# Reading a nanobody interface, edit by edit

The target is an Actinomycetota protein containing an Activator of Hsp90 ATPase homologue 1/2-like C-terminal domain. Its site centres on a helix, with a strand and a loop alongside.

Target sequence: MTVGRSKDAGWMIGVSETVASPVATVWDFMLSQDGLATWLGGDVTLQPEKGAPYETADGTTGEVRGFREHDRVRLTWRPKDRAHESTIQFTVSAKGNKGDKTTLRFHQERLTGPEEREAQRVHWRGVLDTIVHKLGNRD

Starting nanobody (VHH), the binder: EVQLVESGGGLVQAGGSLRLFCAASGFTFSSYSMAWLRQAPGKRREWVALIFDTGYIDYADSVKDRFTISRDNAKNTVSLQMNSLKPEDTAIYFCARMFAGRFDLWGQGTQVTVSS

A model of the two together, with the target as the first chain:
């Protein structure tokens, strides 16, 4: 069975991890300069308005497609060396009811096939692992 | 086959330097984060240096400023330069691949012994 294909979104993947930090803390890190440099690219600030363009220092381009504070950011995403754009999204959501844990999830869609899907899954897992490590070392 | 092979261990005097090497094969090396860990006699295995596929590097406090991790994606190697070695650094050193917050592939280990 070929997992991760849908008719409307092309090939897709998701990775997630639970972080021992409140939603607001994880959200603020994701949009901080250090966070953005980790998952999106350096020297970028995202405008919250749908349709706002962005470009990172290393040439990744796209537009904001969704931006909901303490919930999600959805972007079109085209790194400099890619022929096709895709759509990426991160979400943060509270884990449990004590306000001390957050599930951070990356999702990507509009991939071109199973080989690209697997490569991107490994990539976003590495990004996620880096973020979790950085958040665990905060003091 | 998928494997990691460490080399470069040995006996060294306190204050000396040693460079460890880890050769990776059988997987897309540049897509994975890598680590060096060590296990001293009677102690649990602990990570000492991490190098993420994103380029981020971190060190355990006990080796910070003395050890340097680096990788060569063209040669599929990760290295650990160890300077100002102390007897407390005596351990078996392991190269490991990181995935999903876990070390999912290990080398055989290489012994480092620091004599006073």
């Amino acid at each position: 069975m070929t997992v991760g294909r849908s008719k409307d979104a092309g090939w897709m993947i998701g990775v997630s991890e639970t972080v021992a930090s409140p939603v607001a803390t994880v959200w603020d890190f994701m949009l901080s300069q250090d966070g953005l440099a980790t998952w999106l690219g350096g020297d970028v600030t995202l405008q919250p308005e749908k349709g706002a363009p962005y470009e990172t220092a290393d040439g990744t381009t796209g537009e904001v497609r969704g931006f909901r504070e303490h919930d999600r950011v959805r972007l079109t995403w085209r790194p400099k060396d890619r022929a096709h754009e895709s759509t990426i999204q991160f979400t943060v959501s509270a884990k449990g009811n004590k306000g001390d844990k957050t599930t951070l999830r990356f999702h990507q869609e509009r991939l071109t096939g199973p080989e690209e899907r697997e490569a991107q899954r490994v990539h976003w897992r590495g990004v996620l692992d880096t973020i979790v490590h950085k958040l665990g070392n905060r003091d | 086959e998928v494997q990691l092979v460490e080399s470069g261990g040995g006996l060294v005097q306190a204050g000396g330097s040693l460079r460890l090497f880890c050769a990776a094969s059988g997987f897309t090396f540049s897509s994975y984060s890598m680590a060096w860990l060590r296990q001293a006699p009677g102690k649990r295995r602990e990570w000492v240096a991490l190098i993420f596929d994103t380029g981020y590097i971190d060190y355990a406090d006990s080796v910070k400023d003395r050890f340097t991790i680096s990788r060569d994606n063209a040669k599929n190697t990760v290295s650990l330069q160890m300077n100002s070695l102390k007897p407390e650094d005596t351990a078996i050193y392991f190269c490991a691949r990181m995935f999903a917050g876990r070390f999912d592939l290990w080398g055989q280990g290489t012994q480092v012994t620091v004599s006073s």

Numbering runs sequentially along each chain, without antibody conventions. The target's helix presents residues from Val122 to Lys134, the strand Glu17, and the loop Arg138 and Asp139.

Every structure and binding outcome here is computed, and nothing is measured. Each design is compared with the parent, the best design so far. Edited residues are always the binder's, and the partners they touch are the target's.

## 1. Y32F, F52L and F99Y

Tyr32 in CDR1 rests on Val122, Phe52 in CDR2 covers Asp129, Thr130 and His133, and Phe99 in CDR3 meets Arg125. Do these edits help or harm binding?

Result: They harm predicted binding greatly. No reliable pose emerges. Leucine may cover the helix less well than a flat ring, but any of the edits could be responsible.

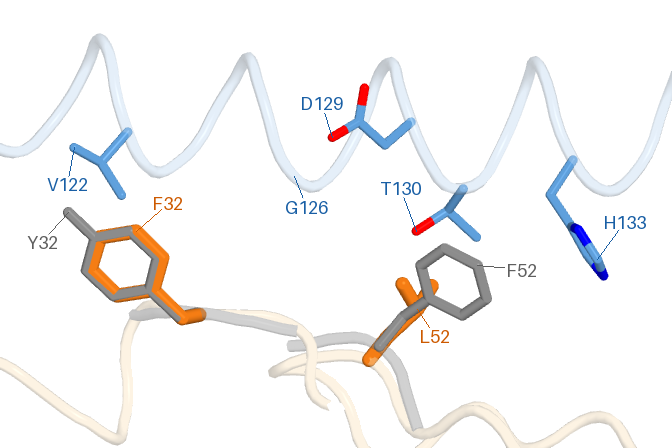
F52L and Y32F overlaid on the parent's pose, with old side chains gray, new ones orange, and target residues including Val122, Asp129 and His133 blue. Dashes in these pictures mark polar contacts in a single prediction; the text counts only contacts that most of the models share.

## 2. Y32I and G101R

Tyr32 lies against Val122, and the backbone of Gly101 in CDR3 hydrogen-bonds to Asp129. Would this design improve on the parent?

Result: No, it is predicted to be a lateral change. Ile32 finds no lasting partner, while Arg101 lies against Asp129 and Val132 without the backbone bond. Gains and losses may cancel, and the parent stays.

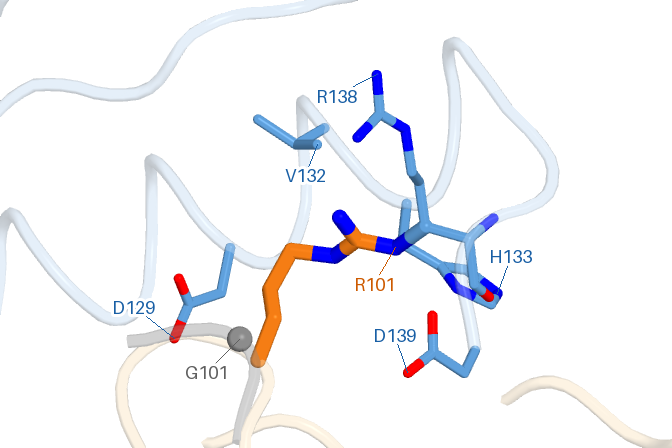
G101R with target Asp129, Val132 and His133.

## 3. S31N, Y56F and M98R

Ser31 in CDR1 grazes Val122, Tyr56 in CDR2 covers Thr130, His133 and Lys134, and Met98 in CDR3 has no regular partner. Could these edits tighten the hold?

Result: Yes, the modelled hold is far tighter, and this design becomes the parent. Asn31 settles onto Val122, Phe56 keeps tyrosine's contacts, and Arg98 forms a salt bridge with Asp129, though binder Ala100 loses its backbone bond there. The new charge pair is a plausible cause, but is not tested alone.

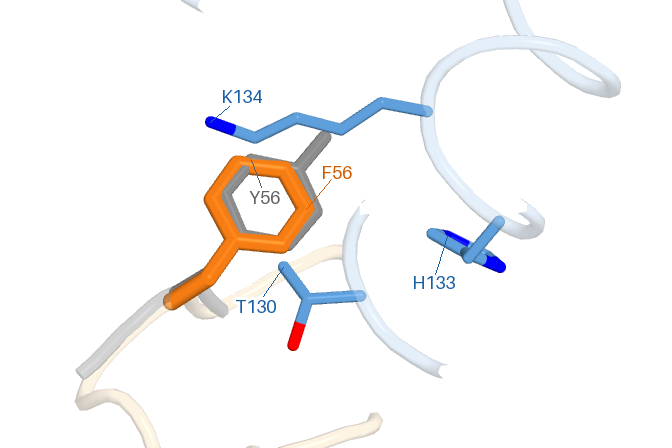
Y56F with target Thr130, His133 and Lys134.

## 4. S33G, D53R and T54Y

Ser33 in CDR1 brushes Asp129. In CDR2, Asp53 skims Val122 and Gly126, while Thr54 meets Val127 and hydrogen-bonds to Thr130. Better binder, worse binder, or equivalent?

Result: A far worse binder, by prediction, with no dependable pose. Arginine and tyrosine side by side may be too bulky so close to the helix.

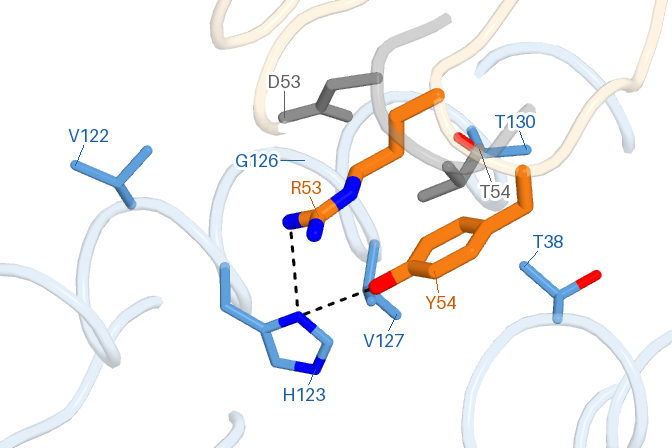
T54Y and D53R with target Val122, Gly126, Val127 and Thr130.

## 5. F56W, D58L and A100P

Phe56 covers Thr130, His133 and Lys134, Asp58 in CDR2 hydrogen-bonds to His133, and Ala100 in CDR3 only skirts Glu17, Arg125 and Asp129. With these edits, would the binder hold more firmly?

Result: No, it is expected to hold much less firmly, and its placement is uncertain. Leucine cannot make aspartate's hydrogen bond, tryptophan needs more room, and proline constrains the loop. Each could contribute.

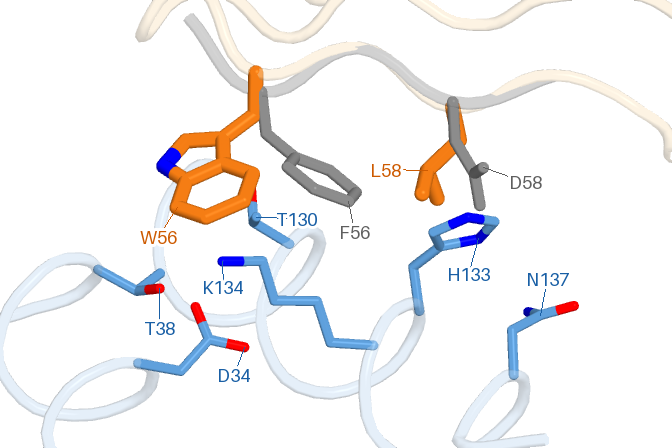
F56W and D58L overlaid on the parent's pose, with target Thr130, His133, Lys134 and Asn137.

## 6. L50A, F52Y and R98M

Leu50 in CDR2 just reaches His133, Phe52 spans Asp129, Thr130 and His133, and Arg98 pairs with Asp129. Could these edits weaken the interaction?

Result: Yes, the prediction is much weaker, with no trustworthy pose. Methionine cannot form the salt bridge, but the starting design docks with it, so the other edits probably matter too.

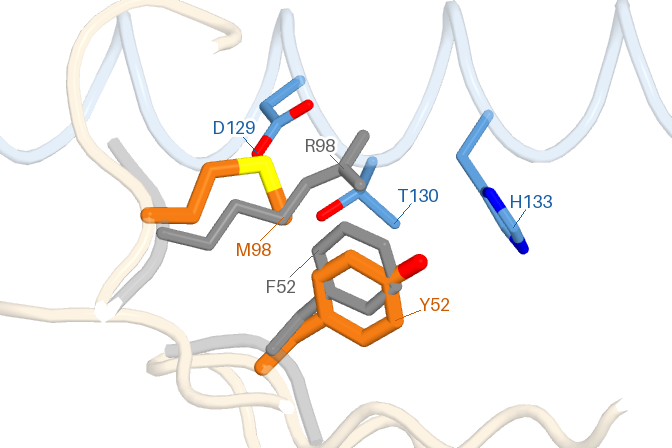
F52Y and R98M overlaid on the parent's pose, with target Asp129, Thr130 and His133.

## 7. L50S, T54N and F99D

Leu50 grazes His133, Thr54 touches Val127 and bonds to Thr130, and Phe99 leans on Arg125. Do these edits help or harm?

Result: They do great harm to computed binding. Ser50 still grazes His133, and Asn54 keeps only the Thr130 bond. Asp99 forms a salt bridge with Arg125 but sits near the negative Asp129. Binder Arg102 pairs with Glu17 and Ala100 regains its backbone bond, yet binder Arg98 loses Asp129 and Phe56 leaves His133. The new salt bridges apparently cannot repay the repulsion and lost contacts.

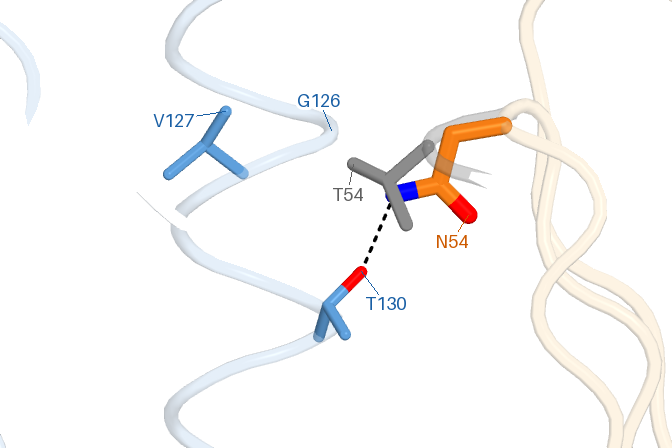
T54N with target Gly126, Val127 and Thr130.

## 8. D53I and A100I

Asp53 hardly reaches Val122 and Gly126, and Ala100 is similarly loose against Glu17, Arg125 and Asp129. Would this design improve on the parent?

Result: Yes, it is a predicted improvement and becomes the parent. Each isoleucine packs against the residues its predecessor only brushed. Ile53 likely suits a nonpolar patch better than a charge does, while Ile100 can lie along the carbon stems of charged side chains. Their separate shares are unknown.

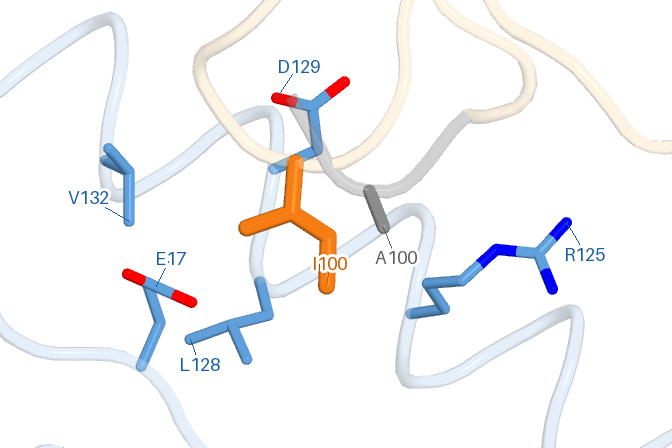
A100I with target Glu17, Arg125, Leu128 and Asp129.

## 9. F56Y, R98M and F99S

Phe56 now lies on Thr130 and Lys134, Arg98 pairs with Asp129, and Phe99 rests on Arg125. Could these edits tighten the hold?

Result: No, the modelled hold is far looser, and the binder shifts. Tyr56 keeps the ring's contacts, but Met98 disengages and Ser99 only brushes Asp129. The CDR3 losses seem the likelier cause.

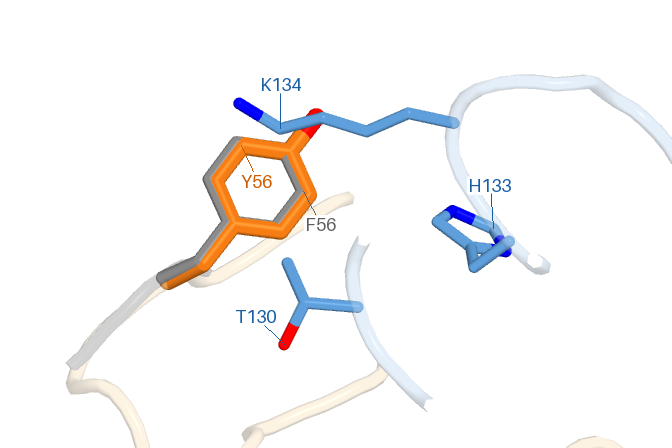
F56Y with target Thr130, His133 and Lys134.

## 10. Y32D and I100L

Tyr32 now lightly touches Arg125, while Ile100 packs against Glu17, Arg125 and Asp129. Better, worse, or equivalent?

Result: A worse binder, as computed. Asp32 finds no stable partner. Leu100 lies on Leu128 and Asp129, bonding to the latter through its backbone, but leaves Glu17 and Arg125. Branching position may matter here, although the new charge at 32 could also cost something.

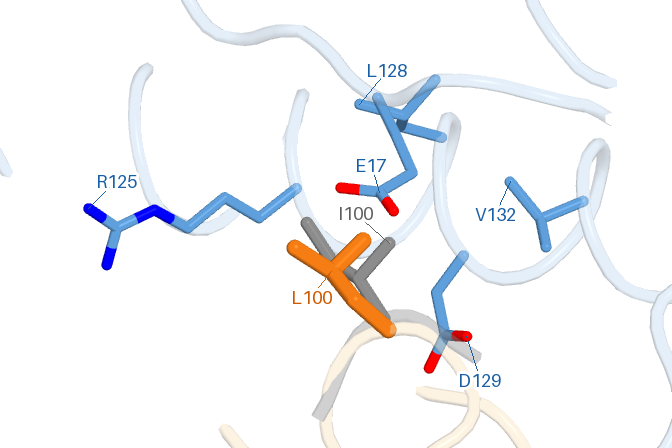
I100L with target Glu17, Arg125, Leu128 and Asp129.

## 11. N31Y, T54N and R98F

Asn31 touches Val122 and makes a backbone hydrogen bond with Arg125. Thr54 meets Gly126 and Val127 and bonds to Thr130, and Arg98 pairs with Asp129. Would the edited binder hold more firmly?

Result: No, much less firmly in the prediction. Tyr31 keeps Val122 but trades the Arg125 bond for one to Glu118, and Asn54 loses Val127. Phe98 touches Asp129 without a charge to offer, and binder Gly101 loses its bond there. Mere contact with Asp129 seems insufficient.

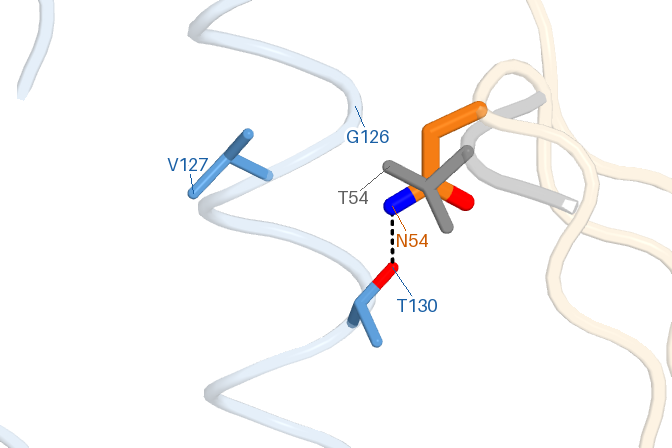
T54N with target Gly126, Val127 and Thr130.

## 12. F52G, T54V and I100P

Phe52 covers Asp129, Thr130 and His133. Thr54 meets Gly126, Val127 and Thr130, and Ile100 meets Glu17, Arg125 and Asp129. Could these edits weaken the interaction?

Result: Yes, they are expected to weaken it greatly. Gly52 loses contact, Val54 only skims His123 and Gly126, and Pro100 leaves Asp129. Binder Arg98 and Gly101 find Glu17, the glycine abandoning Asp129, while Ile53 replaces Phe99 on Arg125. Losing the central ring may let the interface rearrange.

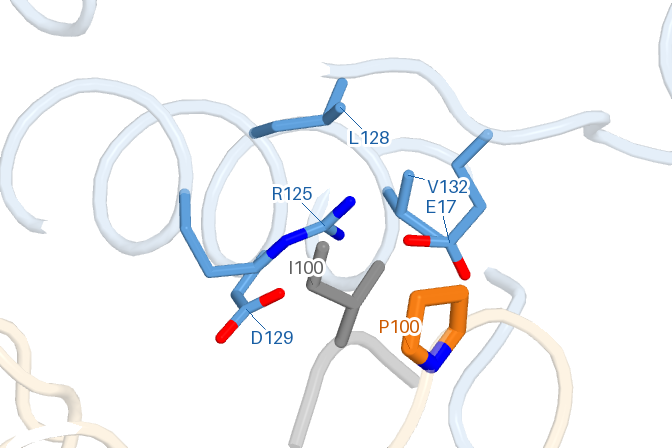
I100P with target Glu17, Arg125 and Asp129.

## 13. F99V, I100V and G101F

In CDR3, Phe99 rests on Arg125, Ile100 meets Glu17, Arg125 and Asp129, and Gly101 bonds to Asp129. Do these edits help or harm?

Result: They severely harm predicted binding, leaving no convincing pose. The valines offer less surface, and phenylalanine may fit poorly at 101. Size alone is a doubtful explanation, since arginine is tolerated there in design 2.

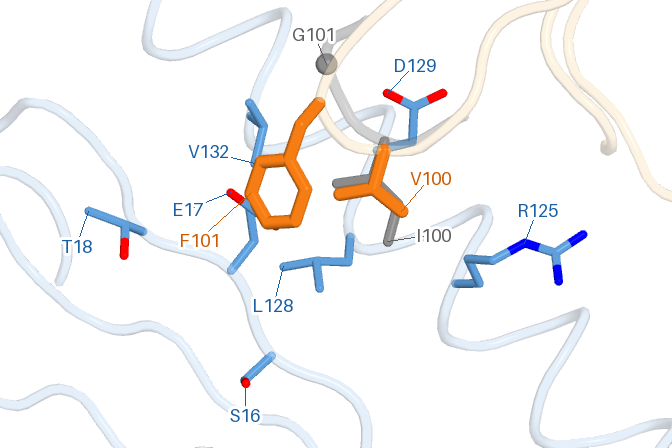
I100V and G101F overlaid on the parent's pose, with target Glu17, Arg125, Asp129 and Val132.

## 14. T28N, S33G and T54H

Thr28 in CDR1 has no regular partner, Ser33 brushes Asp129, and Thr54 meets Gly126 and Val127 while bonding to Thr130. Would this design improve on the parent?

Result: Yes, it is a computed improvement and becomes the parent. Neither Asn28 nor Gly33 holds a contact, and binder Phe99 leaves Arg125. His54 gives up Val127 and Thr130, stays on Gly126, and both packs against and hydrogen-bonds to His123. A compact polar ring may suit this spot, though the CDR1 edits could help indirectly.

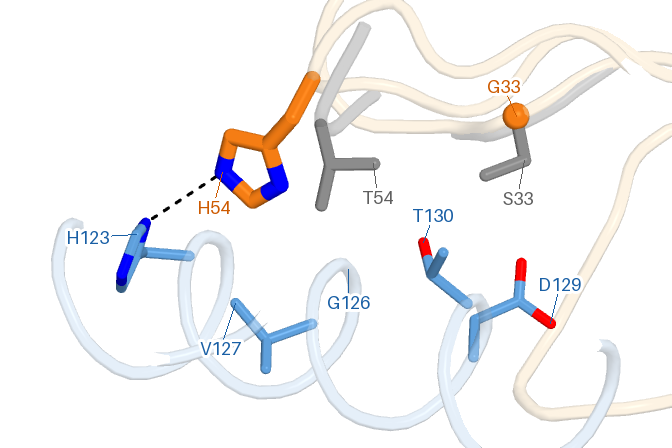
T54H and S33G with target His123, Gly126, Asp129 and Thr130.

## 15. F56Y and R98Y

Phe56 lies on Thr130 and Lys134, and Arg98 now forms salt bridges with both Asp129 and Asp139. Could these edits tighten the hold?

Result: No, the predicted hold is far looser. Tyr56 keeps its contacts, but Tyr98 merely rests on Asp129. Binder Ile100 leaves Leu128 and takes over Gly101's backbone bond to Asp129, while Asp58 gains a bond to Asn137. The missing salt bridges are the likeliest cause.

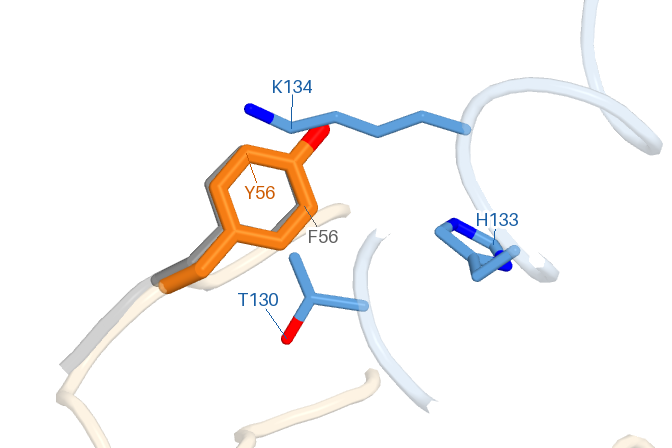
F56Y with target Thr130, His133 and Lys134.

## 16. F56L, R98K and I100K

Phe56 covers Thr130 and Lys134, Arg98 bridges Asp129 and Asp139, and Ile100 now sits among Glu17, Arg125 and Leu128. Better, worse, or equivalent?

Result: A far worse binder in the model. Leu56 keeps only Thr130, Lys98 finds no lasting partner, and binder Gly101 loses its bond. Lys100 presses against the positive Arg125, which probably repels it. Lysine at 98 may lack the reach and broad bonding group of arginine.

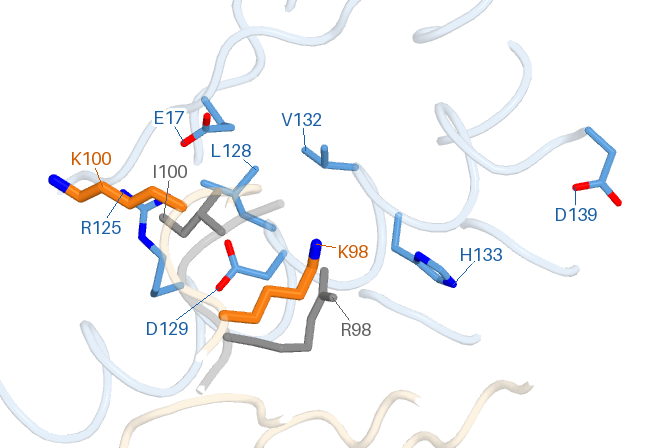
I100K and R98K with target Arg125, Leu128, Asp129 and Asp139.

## 17. R98K, I100H and G101K

Arg98 pairs with Asp129 and Asp139, Ile100 meets Glu17, Arg125 and Leu128, and Gly101 bonds to Asp129. Would the edited binder hold more firmly?

Result: No, it is predicted to hold much less firmly. Lys98 again disengages. His100 keeps only Arg125, adding a hydrogen bond, and Lys101 trades Asp129 for Val132 and a bond to Thr18's backbone. Binder His54 also bonds to His123's backbone. These gains apparently cannot replace the hold on the aspartates.

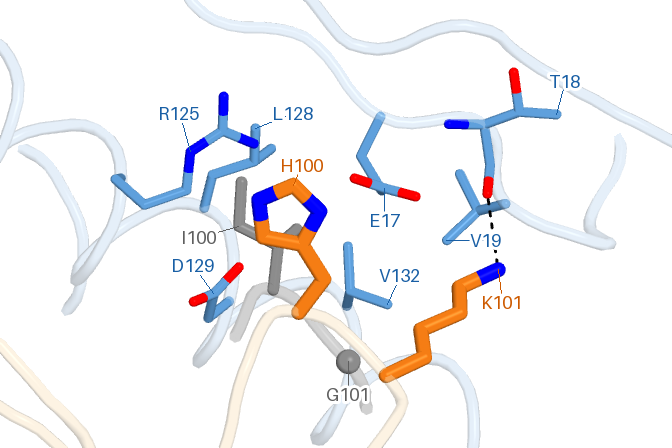
I100H and G101K with target Thr18, Arg125, Asp129 and Val132.

## 18. N31M, H54Y and G101W

Asn31 rests on Val122, His54 lies on Gly126 and bonds to His123, and Gly101 bonds to Asp129. Could these edits weaken the interaction?

Result: Yes, the computed interaction is far weaker, with no credible pose. Tyrosine at 54 and an aromatic at 101 also appear in designs 4 and 13, respectively, so crowding is plausible but unproven.

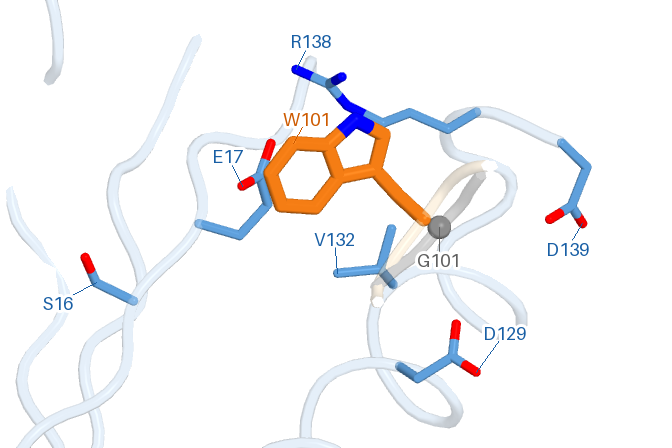
G101W overlaid on the parent's pose, with target Glu17, Asp129 and Val132.

## What this target wants from a binder

Design 14 is the best overall, with a confidently modelled interface and far better predicted binding than the start. It carries T28N, S31N, S33G, D53I, T54H, Y56F, M98R and A100I.

Final sequence: EVQLVESGGGLVQAGGSLRLFCAASGFNFSNYGMAWLRQAPGKRREWVALIFIHGFIDYADSVKDRFTISRDNAKNTVSLQMNSLKPEDTAIYFCARRFIGRFDLWGQGTQVTVSS

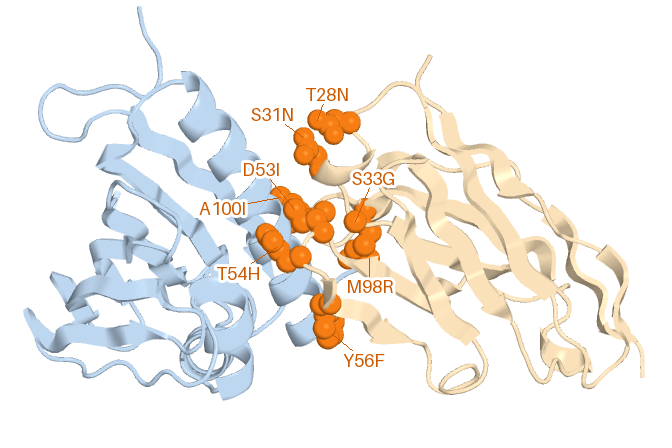
The final complex, with the target pale blue, the binder pale orange, and side chains that differ from the start as orange spheres.

Because edits always come in groups, each preference is an inference. Most consistently, the predictions favor arginine at binder position 98, pairing with target Asp129 and Asp139. Every design that replaces it fares far worse, even with lysine. Nearby, they favor Ile100 against target Glu17, Arg125 and Leu128, and Gly101 bonding to Asp129 through its backbone.

Along the helix, they favor flat rings at binder Phe52, over target Asp129, Thr130 and His133, and at Phe56, over Thr130 and Lys134. Nonpolar Ile53 suits target Val122 and Gly126, and the polar ring of His54 suits His123. At the edges, binder Asn31 meets Val122, Trp47, Leu50 and Asp58 gather around His133, and Trp47 and Phe103 reach Asp139.

The predictions discourage losing the ring at 52, tyrosine at 54, aromatics at 101, proline at 100, and like charges beside target Arg125 or Asp129. They favor snug packing that preserves the hold on Asp129 over new polar contacts gained at its expense.